Researcher: The target is the replicative helicase inhibitor G39P N-terminal domain-containing protein from Dyella, possibly just one domain of it: MPATRLEIELLLNNLDNAMPRLLNDNQGIEFWVEFLQRADAIKEQVTLDHYEWVSTRIDEIPMKYGMVPPSCWMSV

The starting binder is a nanobody: QVQLVESGGGLVQPGGSLRLSCAASGFTISEAFMGWYRQAPGKQRELVARFLSDRLTRYADSVKGRFTISGDNAKNTVYLQMNSLKPEDTAVYYCNALEFDPSRRQFGYTYWGQGTQVTVSS

Modelled complex:
Amino acid sequence: MPATRLEIELLLNNLDNAMPRLLNDNQGIEFWVEFLQRADAIKEQVTLDHYEWVSTRIDEIPMKYGMVPPSCWMSV
Amino acid sequence: QVQLVESGGGLVQPGGSLRLSCAASGFTISEAFMGWYRQAPGKQRELVARFLSDRLTRYADSVKGRFTISGDNAKNTVYLQMNSLKPEDTAVYYCNALEFDPSRRQFGYTYWGQGTQVTVSS
């Protein structure tokens, strides 16, 4: 069953809340490996009608920390 | 100076196999997202497979179970093993790299190879 909008919002909040730990525990490129694994797991639960806004929200999370996501990987 | 050199394309019968190689120079593949894209005539370029380390790999639905992306860090080369090929796999295949900049903790430059033709036909 695909996730509801409310369930997706909770998944996004959980990812956002994990950012300090991910940044502290993972240096360099390893941060992106960990972040993108979690982002992909969220996107797997998302129907086409939610995909665009969820992708935008996921991109905004690292940007709050001054980190630009690898957009060419995030768009697929 | 960065270069991506693809090889291994060719003509193959349906059900056959090919292995594409992308030899990289000017950066280390372990510090980049590496990928394979393809473009058939009259269609948009599409992701086939992408790879960052042995831990983050993604495939297009149309190739899952048939294609495998892998890397050899010692040779600085990325491979695409293509099995059970179908006529629908006919396309020009492009290697792509998104280089990581550790000093800025972000990805920067994108590089493309020249492409290698794969033709699946009787």

Where does it sit?

Modeller: On a largely hydrophobic patch of the target, formed by helical residues including I29, W32, V33, L36 and W73 and loop residues including V68, P70 and V76, with charged E30 and D40 alongside. All three binder CDRs take part, and numbering is sequential along each chain. The structures and binding effects are plausible, but they are computed, not measured. Each candidate is compared with the reference, the best design so far.

Researcher: The binder's L52, in CDR2, packs against target I29 and V33. Is L52I predicted to bring stronger binding?

Modeller: No; predicted binding matches the reference, which stays. Isoleucine touches the same residues, so the position of the branch seems to matter little.

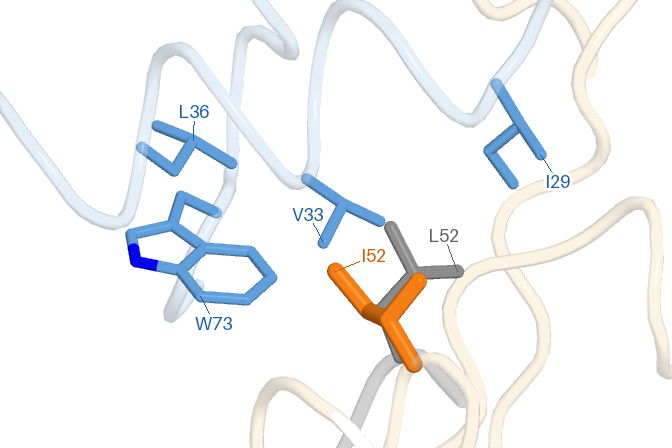
L52I beside target I29, V33, L36 and W73, with the old side chain gray, the new one orange and target residues blue. Throughout, dashed lines are the polar contacts of just the one model drawn; the text follows the consensus of the predictions, so the two can differ.

Researcher: In CDR1, binder E31 grazes target I29. In CDR3, R105 lies against target M67 and hydrogen-bonds through its backbone to W32, while Q106 rests on target V68 and bonds to its backbone. Does E31F/R105L/Q106L bind less well in the model?

Modeller: Yes, less well, and no reliable pose emerges. Trading polar side chains for hydrophobic ones may disturb the loops, but the blame cannot be assigned to one swap.

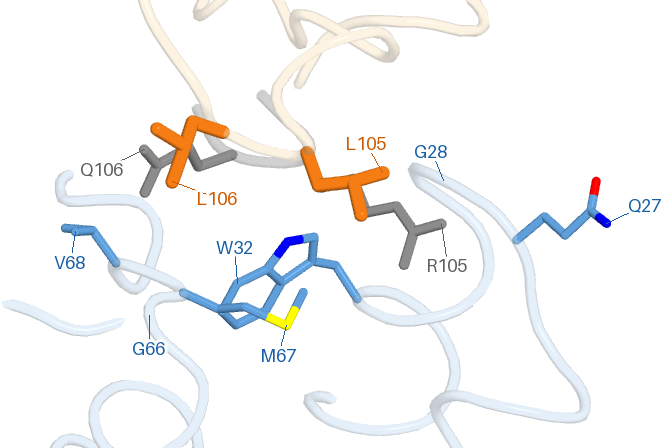
R105L and Q106L near target W32, M67 and V68.

Researcher: Back to binder L52, on target I29 and V33. Does L52V make the predicted association less stable?

Modeller: No, computed stability is about the same. The shorter valine reaches only V33, and binder R105 loses its bond to target W32. Binder F33 now touches I29, which may compensate.

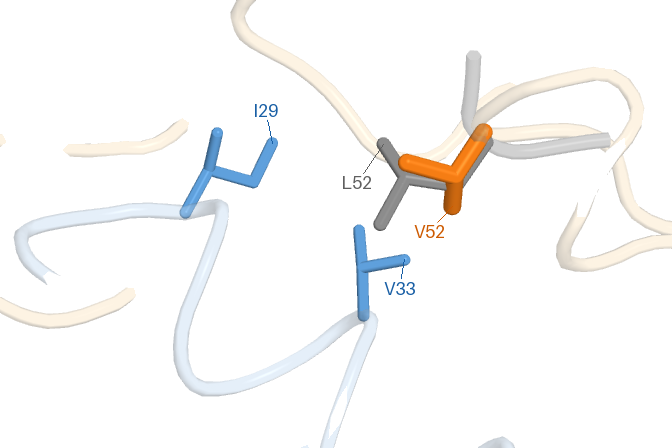
L52V with target I29 and V33.

Researcher: Does Q106E strengthen or weaken the modelled complex, given the binder glutamine's hydrogen bond to the target V68 backbone?

Modeller: Neither. Glutamate still rests on V68, but it has no side-chain donor and the bond goes, as does the contact of binder framework L47 with target V76. Apparently neither is essential.

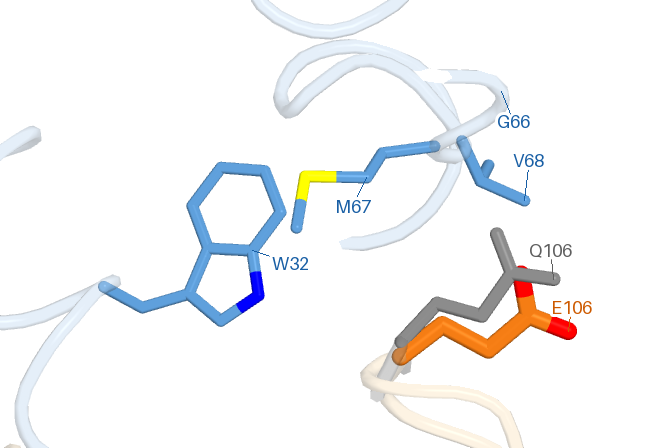
Q106E near target W32, M67 and V68.

Researcher: Binder S30, in CDR1, only brushes target I29. Is predicted binding diminished with S30I?

Modeller: No, it is undiminished, though no better. Isoleucine also only brushes I29, probably too far out to bury its added surface.

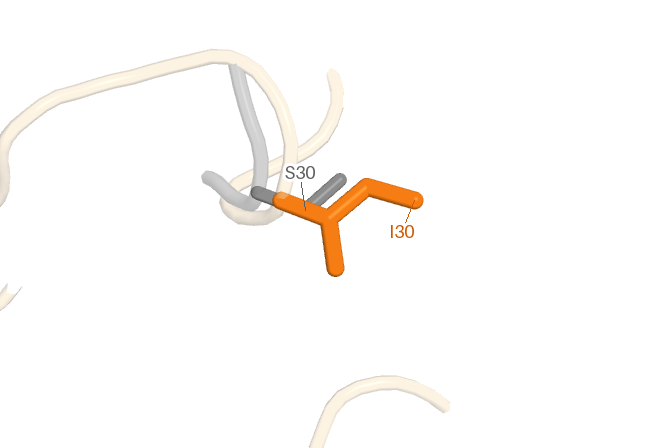
S30I, with no target residue close enough to draw.

Researcher: Binder F107, in CDR3, nestles against target I29, W32 and P70. Should we expect stronger binding from F107W?

Modeller: Yes, stronger binding is predicted, and this becomes the reference. Tryptophan keeps the same partners, although binder L47 leaves target V76. The larger indole probably covers this hydrophobic surface more fully, and proline rings pair well with aromatic faces.

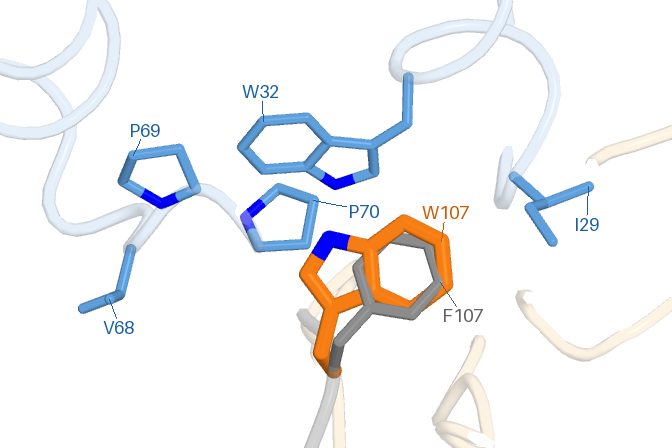
F107W among target I29, W32, V68 and P70.

Researcher: Binder F33, in CDR1, now contacts target L36, P70, W73 and M74. Is the F33W variant predicted to bind less well?

Modeller: No, about as well, so the reference stands. Tryptophan retains only P70. The extra bulk seems to buy nothing, though the contacts don't explain why losing the others costs so little.

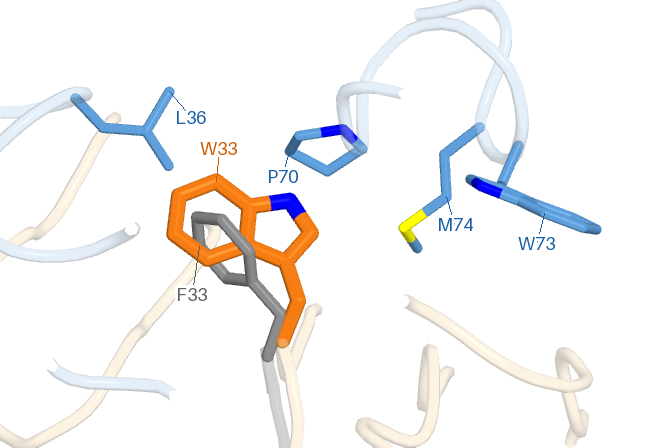
F33W with target L36, P70, W73 and M74.

Researcher: Besides F33, take binder R50 on target W73 and M74, L56 on target L36 and Q37, and F100 on target G28, I29 and W32. Does F33M/R50S/L56S/F100I destabilize the modelled association?

Modeller: Yes, it becomes far less stable, with no dependable pose. Every CDR gives up bulk at the interface, which plausibly removes too much packing, but the individual effects are hidden.

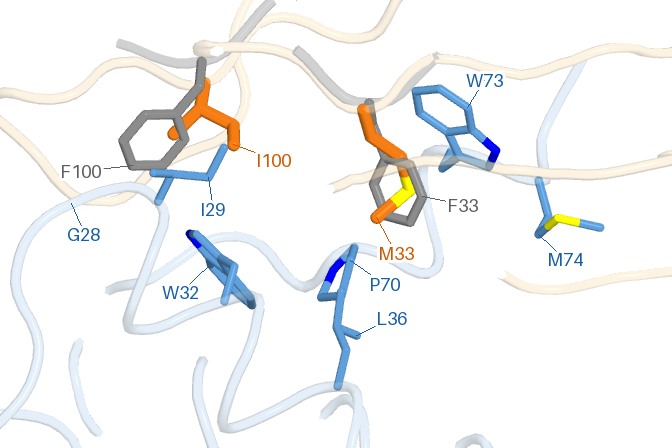
F33M and F100I near target I29, W32, L36, P70 and W73.

Researcher: Within binder CDR3, F100 covers target G28, I29 and W32. R105 touches target L23, G28 and M67, with hydrogen bonds to L23 and W32. Q106 lies on target M67 and V68, and T110 skims W73. Does F100L/R105L/Q106V/T110I strengthen or weaken the complex?

Modeller: It is predicted to weaken it greatly, and the binder finds no trustworthy placement. Losing an aromatic ring and several polar groups could alter both the loop's shape and its fit.

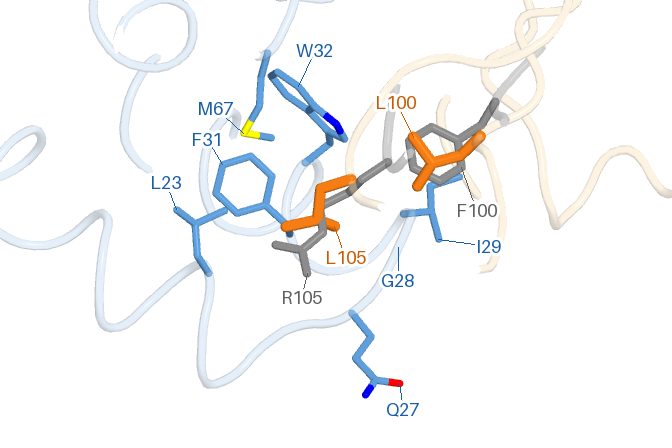
R105L and F100L near target L23, G28, I29, W32 and M67.

Researcher: Take binder F100 and Q106 with those same contacts, plus W107 on target I29, W32 and P70. Is computed binding diminished in F100Y/Q106N/W107F?

Modeller: Yes, diminished. Y100 keeps its partners, N106 touches only V68, and F107 trades P70 for W73. Binder F33 and L98 also lose P70, and binder R55 loses a salt bridge to target E34. Undoing the helpful tryptophan is a likely contributor, though the other swaps may share the cost.

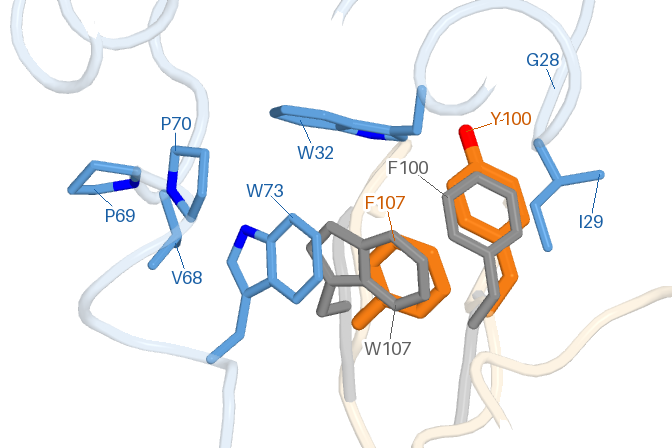
W107F and F100Y with target I29, W32, P70 and W73.

Researcher: Binder E31 hardly reaches target I29. Does E31Q alone give stronger predicted binding?

Modeller: No; it matches the reference. Glutamine is just as peripheral, suggesting the charge here matters little. Binder R58 is no longer close to the like-charged target K43, without evident benefit.

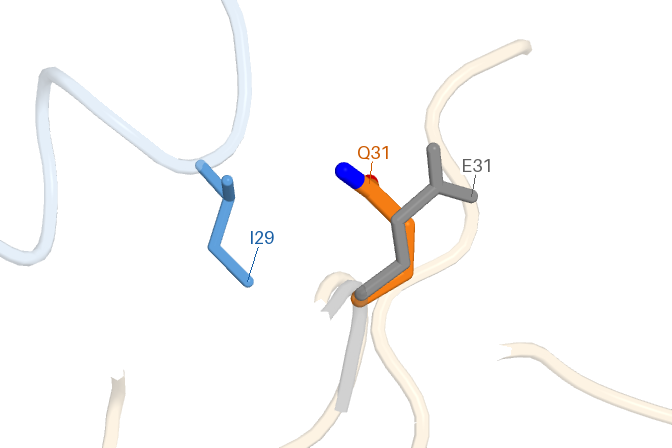
E31Q beside target I29.

Researcher: Its CDR1 neighbour A32 also just grazes target I29. Is A32F expected to bind less well?

Modeller: Yes, less well. Phenylalanine finds no lasting target contact, although binder W107 gains a hydrogen bond to the target V68 backbone. The contacts don't explain the decline; perhaps the bulky ring crowds the binder's own loops.

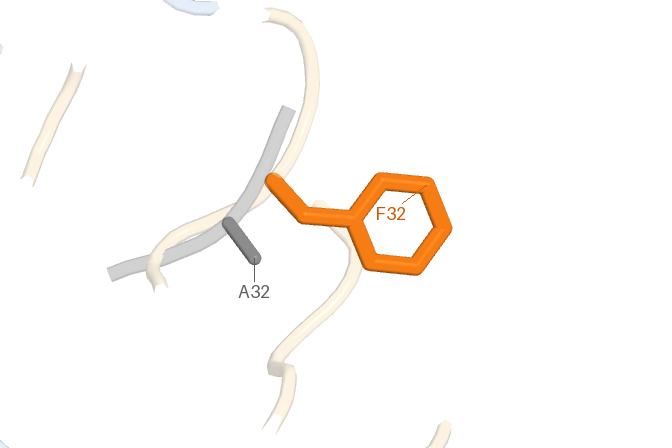
A32F, with no target residue within drawing distance.

Researcher: Return to binder F33, against target L36, P70, W73 and M74. Does F33I make the association less stable?

Modeller: No, the predicted association becomes more stable, and F33I joins F107W in the reference. Isoleucine keeps P70 and W73 and adds C72, while giving up L36 and M74. Binder L52 now reaches W73 too. A compact branched side chain may let the surfaces settle together better than either aromatic ring does.

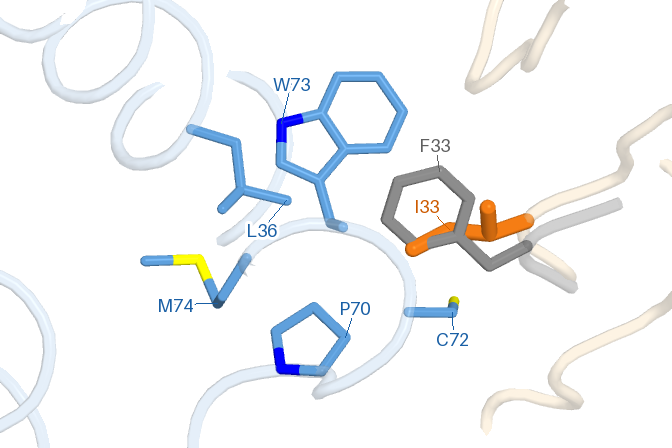
F33I among target L36, P70, C72, W73 and M74.

Researcher: Binder F100 sits on target G28, I29 and W32. Does F100V strengthen or weaken the modelled complex?

Modeller: It weakens it severely, and the pose shifts. Valine touches I29, W32 and W73, while binder I33 leaves target P70, C72 and W73 for I29, W32 and V33. Glycine has no side chain, so a broad ring can lie close over G28, and that fit probably anchors the binder. This agrees with the poor candidates containing isoleucine or leucine here.

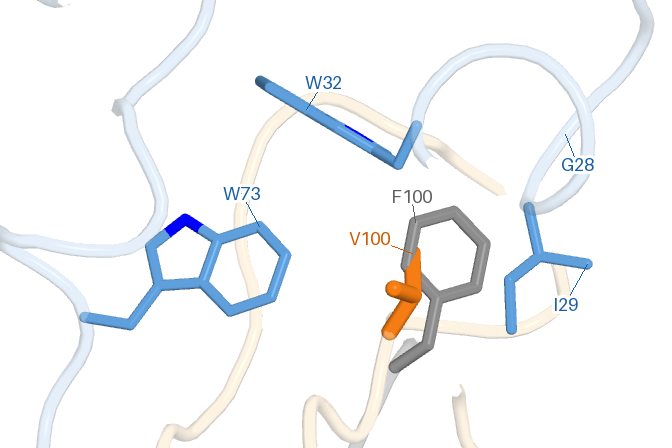
F100V with target G28, I29, W32 and W73.

Researcher: Binder E31 skims target I29, I33 meets target P70, C72 and W73, and R58 in CDR2 forms a salt bridge with target D40. Is predicted binding diminished in E31R/I33S/R58D?

Modeller: Yes, greatly, and no pose is convincing. Serine would give up hydrophobic packing, and aspartate would put a negative charge near D40. Both are plausible causes, but neither is isolated.

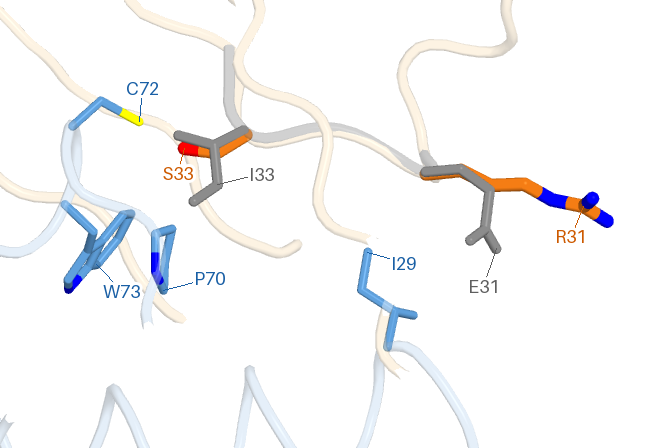
I33S and E31R, laid onto the earlier design's pose, near target I29, P70, C72 and W73.

Researcher: Binder R50 rests on target W73, and L52 on I29, V33 and W73. Binder R55 touches target V33, pairs with E34 and hydrogen-bonds to Q37, while T110 has no persistent contact. Does R50S/L52I/R55K/T110E bring stronger binding?

Modeller: Yes, stronger binding is predicted, and all these swaps are carried forward. S50 only grazes W73, I52 keeps its partners, and E110 brushes target C72. K55 stays on V33 but forms its salt bridge with target E30. Binder R58 gains target V76, and L56 loses V33. The new charge pairing or reduced crowding near W73 might help. L52I was neutral earlier, and no single swap can take the credit.

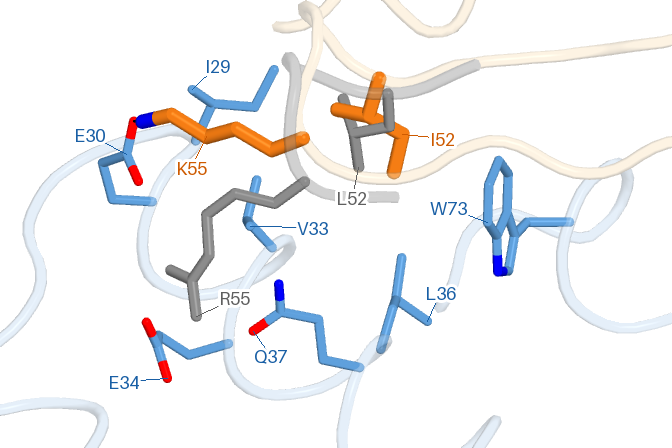
L52I and R55K with target I29, E30, V33, E34 and W73.

Researcher: Binder L98, in CDR3, packs against target P70 and C72. Does the L98K variant bind less well in the model?

Modeller: Yes, less well. Lysine keeps C72 and hydrogen-bonds to target S71 but loses P70. Binder L47 and Q106 also leave target V76 and V68, respectively. The new bond probably cannot repay the lost packing and the cost of bringing a charge to a nonpolar surface.

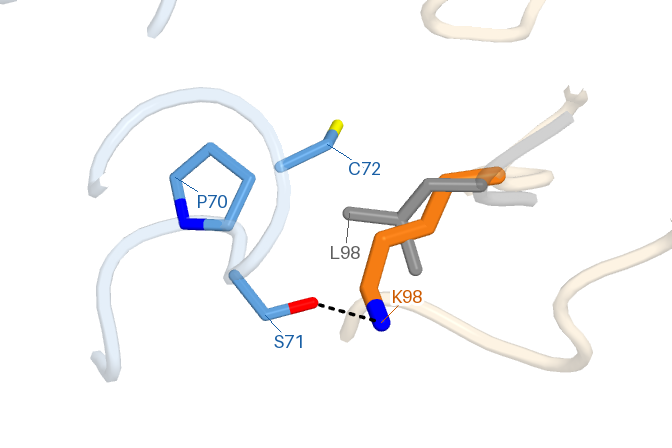
L98K beside target P70, S71 and C72.

Researcher: Binder T57, in CDR2, scarcely touches target W73, and R104, in CDR3, makes no regular contact. Q106 rests on target V68 and bonds to its backbone. Does T57Y/R104L/Q106R make the association less stable?

Modeller: No, it is predicted to become more stable, making this the reference. Y57 still scarcely touches W73, and neither L104 nor R106 holds on to the target. The contacts don't account for the gain, which might come from loop shape.

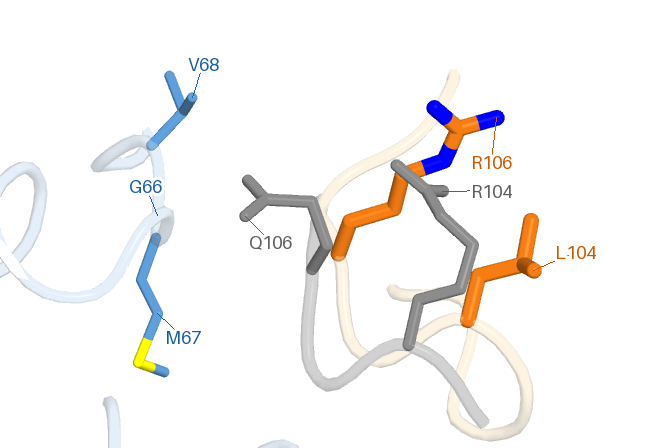
Q106R and R104L near target G66, M67 and V68.

Researcher: Binder A32 grazes target I29, F51 in CDR2 grazes W73, and L56 lies against target L36, Q37 and W73. Does A32L/F51V/L56F strengthen or weaken the predicted complex?

Modeller: It weakens it greatly. L32 and V51 have no stable target contact, while F56 adds D40. Binder S50, F100 and P102 gain target W73, M67 and G28, respectively, but I33 and L98 lose C72, and L47 loses V76. The added contacts may reflect a poorer seating. Bulk at binder position 32 is a suspect, given A32F, though the swaps cannot be separated.

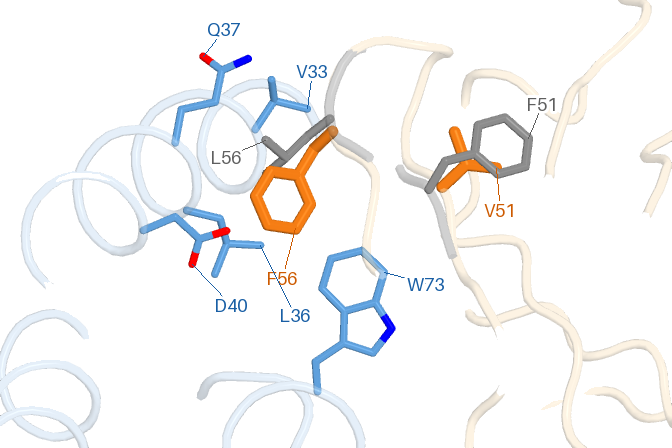
L56F and F51V near target L36, Q37, D40 and W73.

Researcher: Which design comes out best overall?

Modeller: The one carrying F33I/R50S/L52I/R55K/T57Y/R104L/Q106R/F107W/T110E. It is predicted to bind far better than the start, with a confidently modelled interface: QVQLVESGGGLVQPGGSLRLSCAASGFTISEAIMGWYRQAPGKQRELVASFISDKLYRYADSVKGRFTISGDNAKNTVYLQMNSLKPEDTAVYYCNALEFDPSLRRWGYEYWGQGTQVTVSS

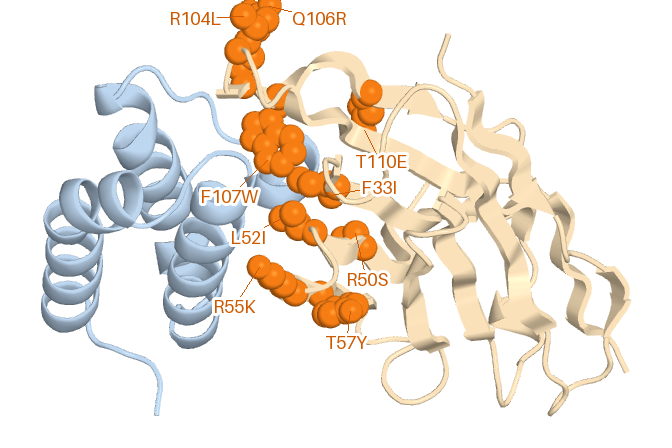
The whole final complex, with the target pale blue, the binder pale orange and side chains that differ from the start as orange spheres.

Researcher: What does this target want from a binder?

Modeller: The predictions favor well-fitted hydrophobic packing. The clearest preferences are the binder's phenylalanine at 100 over target G28, I29 and W32, tryptophan at 107 against I29, W32 and P70, and isoleucine at 33 with leucine at 98 around P70 and C72. Binder position 52 accepts leucine, isoleucine or valine beside target V33. The best design also keeps L56 on target L36 and W73, and places K55 and R58 opposite target E30 and D40, although those roles are never tested singly.

The predictions argue against a small aliphatic residue at binder position 100, lysine at 98 and bulk at 32. Single swaps at the peripheral positions 30 and 31 offer no computed gain, and neither does simply making more contacts if the packing around target P70 and C72 is lost.